# Shaping a nanobody against ribosomal protein bS16

The surface that this nanobody covered on small ribosomal subunit protein bS16 consisted of two helical stretches and the loops beside them, with hydrophobic side chains lying among polar and positively charged ones.

Target sequence: MVVIRLARHGRKNFPFYKIVVSDSRFSVKKRFIERIGFFNPFSLVKEKKFNINIDRFQYWINKGAKPSDRTRNLISKFNSIDT

Starting nanobody: EVQLQASGGGLVQAGGSLRLSCAASGRTSSIKAMAWFRQAPGKEREFVTAILTRLGLTSYTDSVKGRFTISRDNAKNTVYLEMNSLKPEDTAVYYCATASSIDVLYYRPERDIDYWGQGTQVTVSS

Backbone model:
Amino acid sequence: MVVIRLARHGRKNFPFYKIVVSDSRFSVKKRFIERIGFFNPFSLVKEKKFNINIDRFQYWINKGAKPSDRTRNLISKFNSIDT
Amino acid sequence: EVQLQASGGGLVQAGGSLRLSCAASGRTSSIKAMAWFRQAPGKEREFVTAILTRLGLTSYTDSVKGRFTISRDNAKNTVYLEMNSLKPEDTAVYYCATASSIDVLYYRPERDIDYWGQGTQVTVSS
Repeated sequence: MVVIRLARHGRKNFPFYKIVVSDSRFSVKKRFIERIGFFNPFSLVKEKKFNINIDRFQYWINKGAKPSDRTRNLISKFNSIDT
Repeated sequence: EVQLQASGGGLVQAGGSLRLSCAASGRTSSIKAMAWFRQAPGKEREFVTAILTRLGLTSYTDSVKGRFTISRDNAKNTVYLEMNSLKPEDTAVYYCATASSIDVLYYRPERDIDYWGQGTQVTVSS
């Protein structure tokens, strides 16, 4: 099954996440199909905290990829109405 | 609590174009996505397209890709559906809808819809 999920990188107490398209049976840290964005929870700069390639996300959703719960929650958080 | 007003339907010949609009009013702060569904005579209502309100991510059913474009007015809670290269099989009542979940973009189930508009008829003659 193809999924869109967070792949943890960075140091033990300072994670950095890649948003990746991968097969759910493999470790995302070792193998993925495509990187389409990032989430850096420790960035002090709002523009460097989260990014997703909208065109590539849409492409993979159209191909039947499933976003993980963490990915869904992240996208929902940054999809606020009033800004 | 949310009211949806759709407009822009009508009769058009195959190959023609129409633009639908849908304005949301009332308590709109929970809206995370807006969508278009359609129901052809004798068929179940089906997903057509959706857009996330801030991120602008879109999703389309396969039969309308490249012909239909959803867009949103960032200053208003209004979505538009540009329909080009219309075919007789596009004939349906088109419903705009709102969701408080982004899941409509990829799971597309009607159970995620919070509010429905009244529908507007689109008829494509050959």

Nothing was tested at the bench: the structures and all changes in binding were computed. Numbering ran sequentially along each chain, without an antibody scheme. A script chose the replacements, and each candidate was built on and compared with the best design so far, the parent.

## CDR2 and the target's helices

We began with L52T+L55M. Both binder leucines rested on target Asn79, and Leu55 also touched Phe78. Predicted binding was essentially unchanged, so the parent stayed. Thr52 only grazed Asn79, while Met55 reached target Ile54 and Ile75 as well, so the effects may have cancelled.

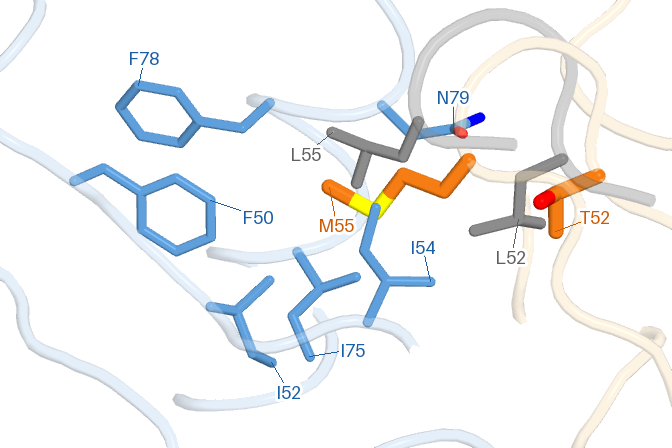
L52T+L55M near target Ile54, Ile75, Phe78 and Asn79, with old side chains gray, new ones orange and target residues blue. Only one of the repeated predictions is pictured each time, with dashes for its possible hydrogen bonds; the description keeps to bonds found in a majority of the models.

L52P put proline in place of the leucine against target Asn79. It ranked worse and was dropped. The complex could not be modelled reliably, perhaps because proline restricts the backbone and lacks an amide hydrogen.

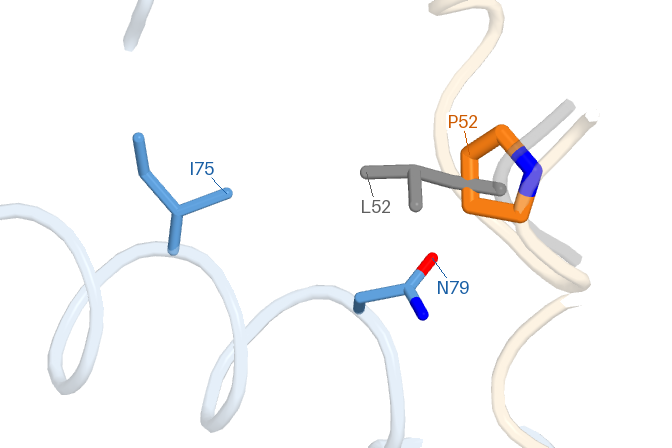
L52P beside target Ile75 and Asn79.

L57I altered the binder leucine lying on target Ile54 and Phe57. This brought a predicted gain and became the parent. Ile57 kept both contacts and added target Gln58, while binder Lys32 gained a hydrogen bond to the target's Ser76 backbone. Branching nearer the backbone probably suited this helix face.

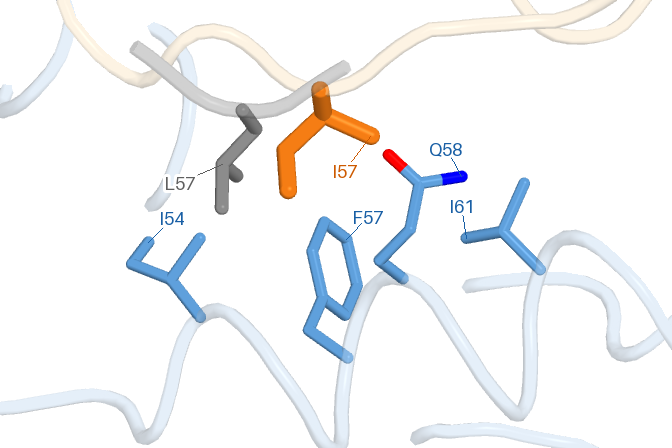
L57I with target Ile54, Phe57, Gln58 and Ile61.

## CDR3 and the patch around target Arg72

Y106F removed the hydroxyl from a binder ring that touched target Ile61, Pro67 and Arg72. Predicted binding was improved, and the replacement was kept. Phe106 nestled against target Phe57, Ile61 and Pro67, and made a backbone hydrogen bond to Lys66. Such greasy surroundings plausibly favored a ring with no polar tip.

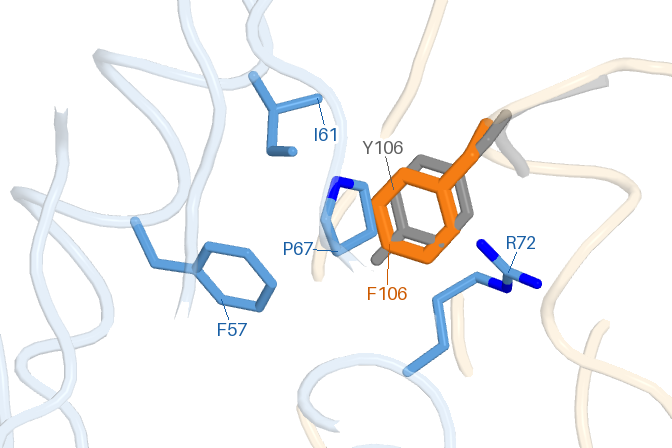
Y106F among target Phe57, Ile61, Pro67 and Arg72.

L52Q+L55S+I102K+F106I changed that ring, the leucines on target Asn79, and binder Ile102, which lay against target Arg72, Ile75 and Ser76. The predicted loss was large, and the parent stood. No dependable binding geometry emerged. Lost hydrophobic surface or a lysine near Arg72 could have contributed, but the causes were inseparable.

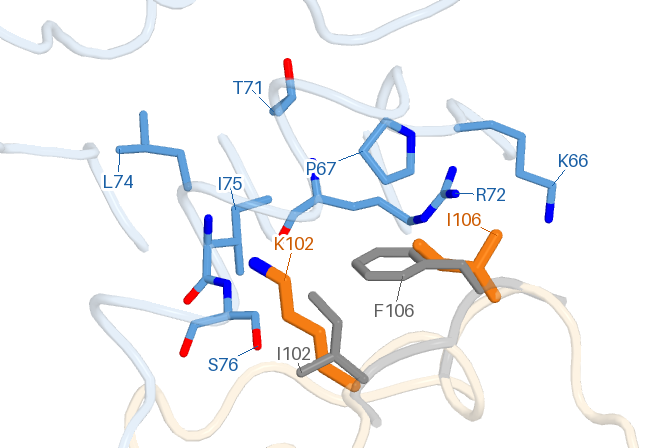
F106I and I102K overlaid on the parent's pose, near target Pro67, Arg72, Ile75 and Ser76.

I57L+Y107R restored leucine on the target's Ile54, Phe57 and Gln58 patch and replaced a tyrosine hydrogen-bonded to target Arg72. The pair was expected to hurt and was discarded. Leu57 lost target Ile54, and Arg107 brought positive charge close to Arg72. Either looser packing or repulsion might explain it.

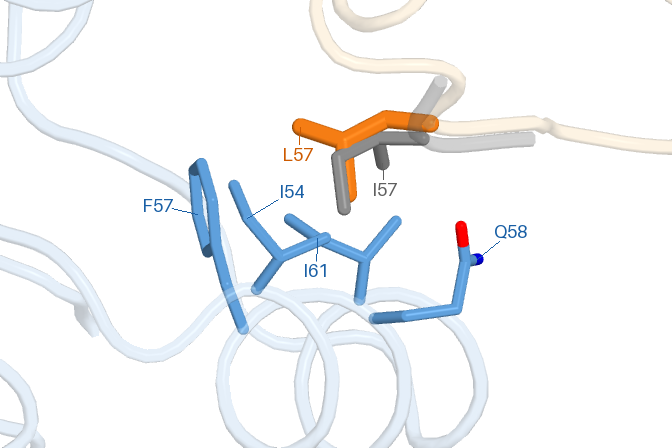
I57L with target Ile54, Phe57, Gln58 and Ile61.

I102F+L105F introduced aromatic rings where binder Ile102 met target Arg72, Ile75 and Ser76 and where Leu105 just brushed Ile61. This candidate ranked far worse and went no further. Its placement on the target was uncertain, so crowding remained only a guess.

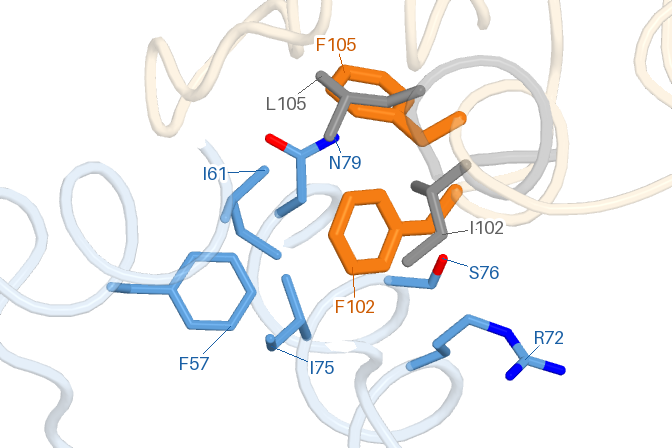
I102F+L105F near target Phe57, Ile61, Arg72, Ile75 and Ser76.

I102V trimmed the same isoleucine by one carbon. Predicted binding held level, and the parent remained. Val102 kept only target Ser76, suggesting that the other contacts here were dispensable.

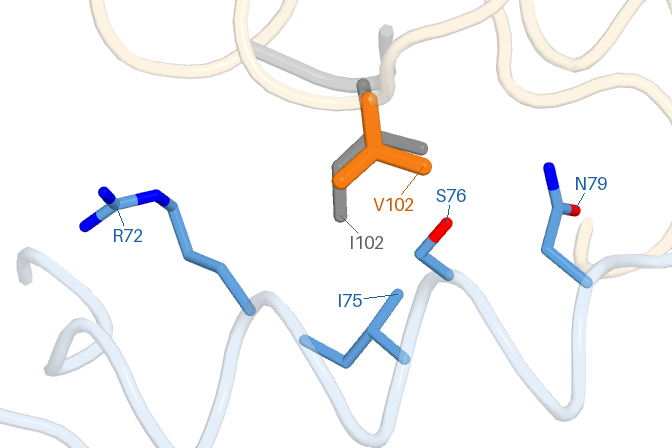
I102V beside target Arg72, Ile75, Ser76 and Asn79.

## Around target Asn79 and the rim

L52T, now alone, shortened the binder leucine resting on target Asn79. The result was a predicted loss, and it was set aside. Thr52 hardly reached Asn79, and despite new hydrogen bonds nearby, binder Lys32 lost its bond to target Ser76 and Ile57 its contact with Gln58. Leucine may have helped seat its neighbors.

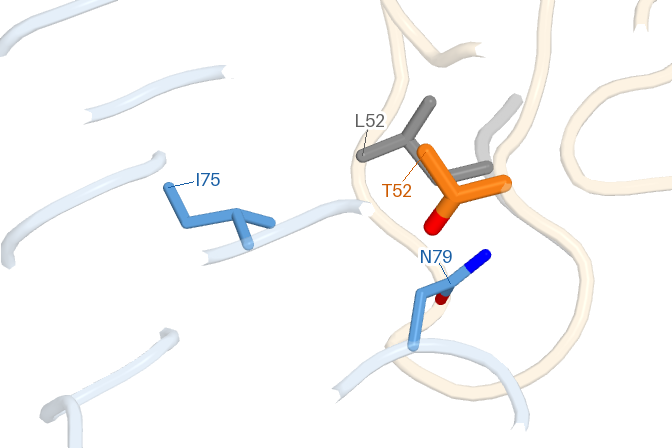
L52T beside target Ile75 and Asn79.

E110V replaced a CDR3 glutamate with no lasting target contact. The ranking scarcely moved, and the parent stayed. Valine made no steady contact either, consistent with a position outside the interface.

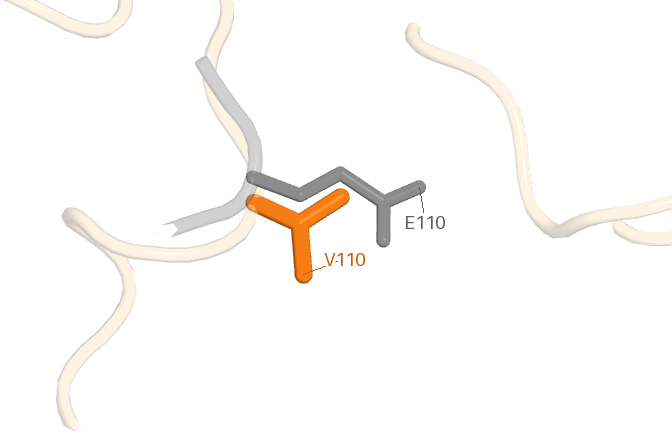
E110V, with no target residue close enough to draw.

S29D added a charge at a CDR1 serine that also lacked a regular partner. It was predicted to be neutral and was not adopted here. Asp29 likewise found nothing to hold.

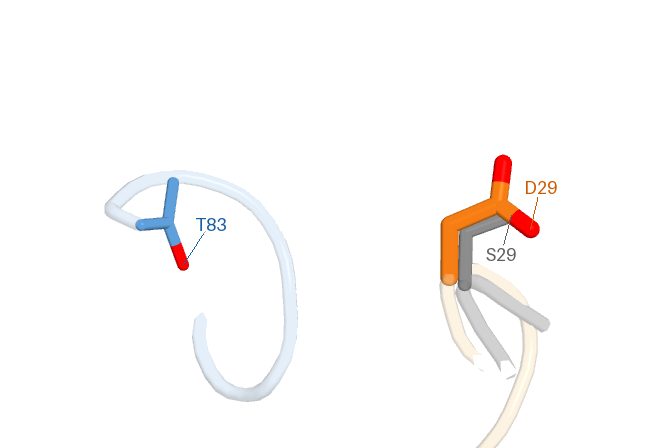
S29D with target Thr83.

K32R exchanged the binder lysine that hydrogen-bonded to target Ser76 and, through the backbone, to Asn79. Predicted binding was about the same, leaving the parent in place. Arg32 kept the Asn79 bond but gave up Ser76 for packing on Ser80, apparently an even trade.

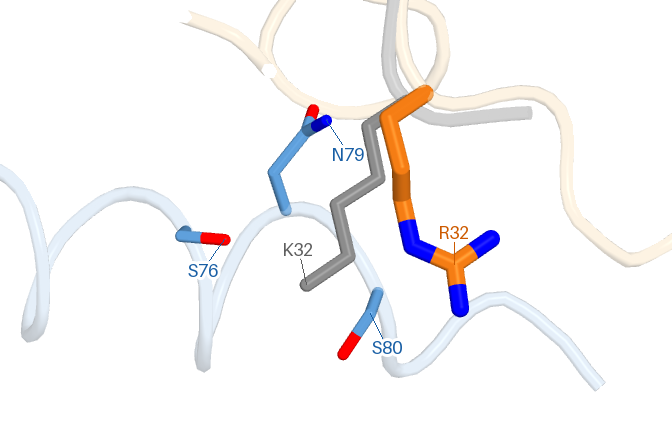
K32R near target Ser76, Asn79 and Ser80.

S29D+K32Q+I102V+Y107L combined the free serine, that lysine, and the isoleucine and tyrosine touching target Arg72. The set ranked better, and all four were carried forward. Gln32 bonded to both the side chain and backbone of target Ser76, Val102 and Leu107 lay against Arg72, and binder Leu55 gained target Ile75. Since S29D and I102V had each been neutral, the gain presumably involved the other replacements or their combination.

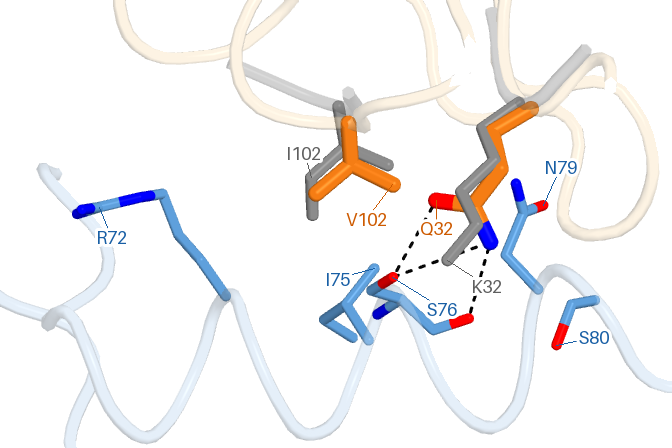
K32Q and I102V near target Arg72, Ile75, Ser76, Asn79 and Ser80.

## CDR2 and the target's C-terminal loop

R54T+G56S+I57L+L107I came next. Binder Arg54 held target Asn79 and the Ile81 backbone, Gly56 skimmed target Gln58, Ile57 sat on its helix patch, and Leu107 touched Arg72. Predicted binding was reduced, so none was kept. Thr54 still bonded to Asn79 but no longer reached Ile81. The other positions retained their partners, leaving the cause unclear.

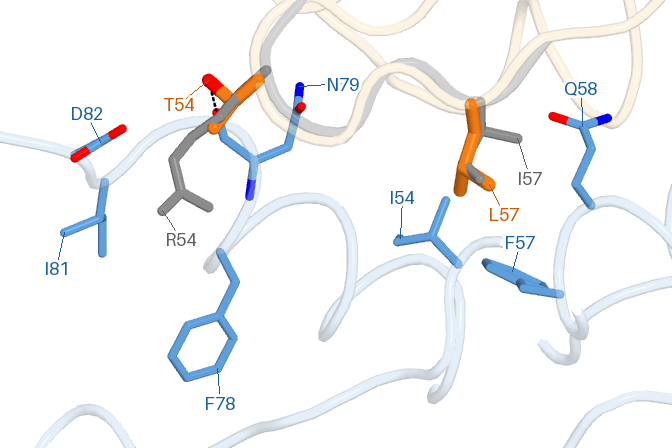
R54T and I57L near target Ile54, Phe57, Gln58, Asn79 and Ile81.

In L55M+T58Q+F106Y+L107Q, the outgoing binder residues were Leu55 on target Ile54, Ile75, Phe78 and Asn79, Thr58 bonded to target Gln58, Phe106 in its hydrophobic patch, and Leu107 on Arg72. The combination was expected to hurt and was abandoned. Met55 traded target Phe78 for Phe57, binder Gln58 kept only the backbone bond, Tyr106 touched only Pro67, and Gln107 came away. The ring's reduced packing fitted the earlier preference for phenylalanine, though it could not take sole blame.

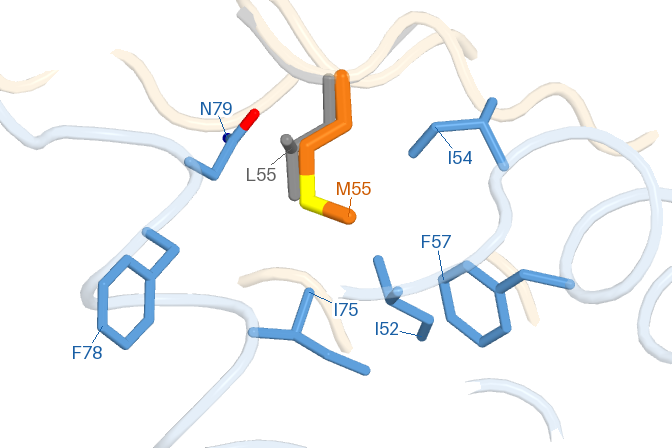
L55M among target Ile54, Phe57, Ile75, Phe78 and Asn79.

L52H offered a polar ring in place of the leucine on target Asn79. It ranked worse, and leucine stayed. His52 still touched Asn79, but binder Gln32 and Arg54 lost their backbone bonds to it. A new salt bridge from Arg54 to target Asp82 apparently did not compensate.

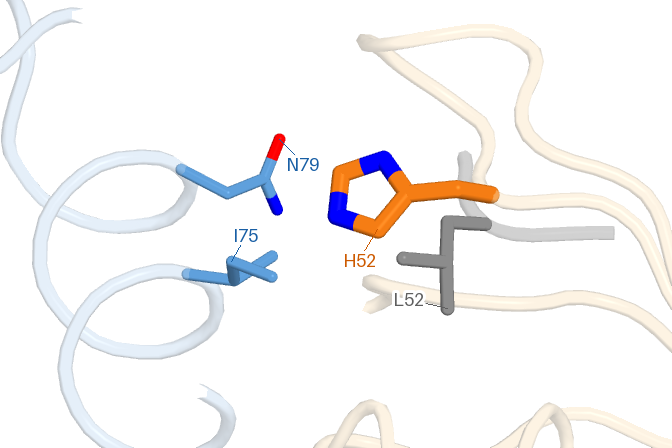
L52H beside target Ile75 and Asn79.

M34S+R54Y changed a binder methionine with no stable target contact and the arginine bonded to target Asn79 and Ile81. A predicted gain made this the parent. Tyr54 kept the Asn79 backbone bond and spread across Asn79, Ser80 and Ile81, while binder Gln32 added a bond to the Asn79 backbone. The broad ring was the likelier contributor, although an indirect effect of Ser34, which stayed clear of the target, could not be excluded.

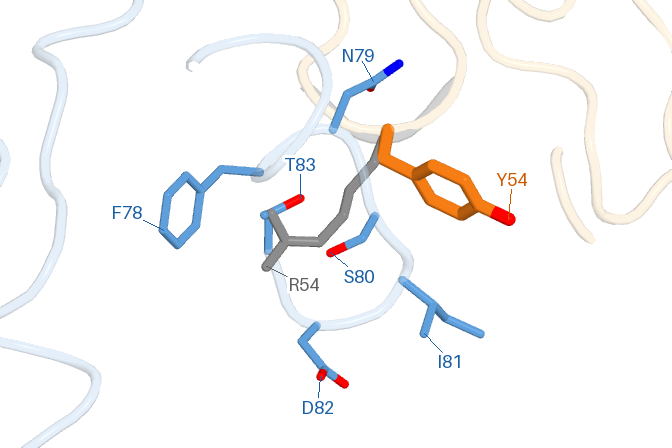
R54Y along target Phe78, Asn79, Ser80, Ile81 and Asp82.

Q32K+Y54R+L55I+I57L altered the binder glutamine on target Ser76 and Asn79, the tyrosine on the loop, and the aliphatic pair sharing target Ile54. Predicted binding fell sharply, and the parent was retained. Lys32 lost Ser76, Arg54 exchanged packing on Ser80 and Ile81 for a salt bridge to Asp82, and both Ile55 and Leu57 lost target Ile54. These losses probably added up.

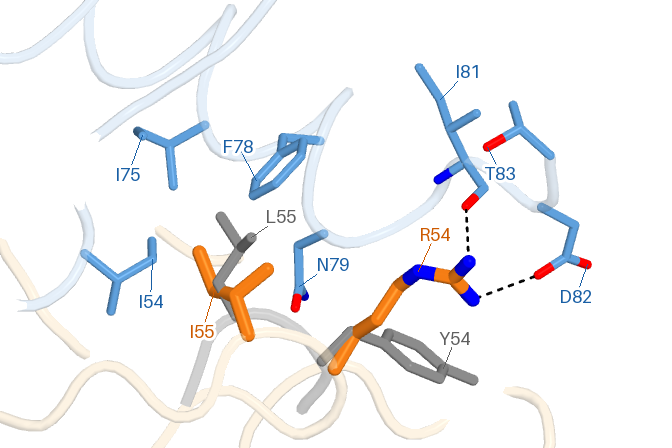
Y54R and L55I near target Ile54, Ile75, Phe78, Asn79, Ile81 and Asp82.

## The interface as a whole

The best design carried S29D+K32Q+M34S+R54Y+L57I+I102V+Y106F+Y107L. It ranked far better than the start, with a confidently predicted interface.

Final nanobody: EVQLQASGGGLVQAGGSLRLSCAASGRTDSIQASAWFRQAPGKEREFVTAILTYLGITSYTDSVKGRFTISRDNAKNTVYLEMNSLKPEDTAVYYCATASSVDVLFLRPERDIDYWGQGTQVTVSS

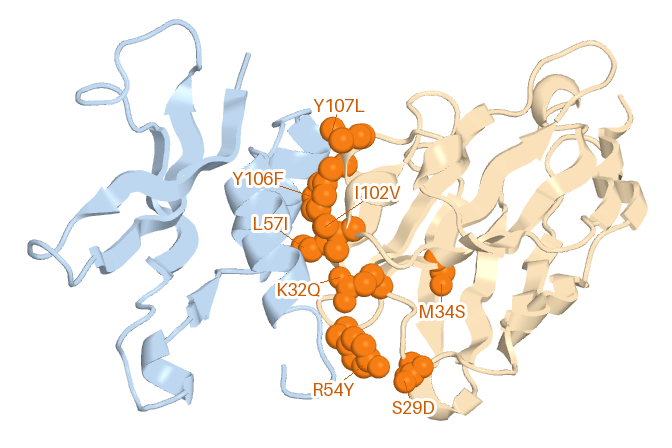
The final complex, with the target pale blue, the binder pale orange and side chains that differ from the start as orange spheres.

The predictions favored hydrophobic cover for the target's helices: binder Ile57 on target Ile54, Phe57 and Gln58, Leu55 against Ile54, Ile75 and Phe78, and Phe106 on Phe57, Ile61 and Pro67. Ile57 and Phe106 had the clearest support, each having been tested alone.

Around that core, target Asn79 anchored backbone hydrogen bonds from binder positions 32, 54 and 55. The favored design had glutamine at 32 for target Ser76, tyrosine at 54 along the loop, and leucine at 107 on Arg72, though all three arrived in combinations. Valine or isoleucine served at 102. The hydrogen bonds from binder Thr58 to target Gln58 remained, as did the salt bridge from Asp103 to Arg72, which was never varied.

The predictions argued against replacing binder Leu52 or returning a hydroxyl to the ring at 106. More tentatively, they also argued against extra bulk at 102 and 105, and against positive charge beside target Arg72.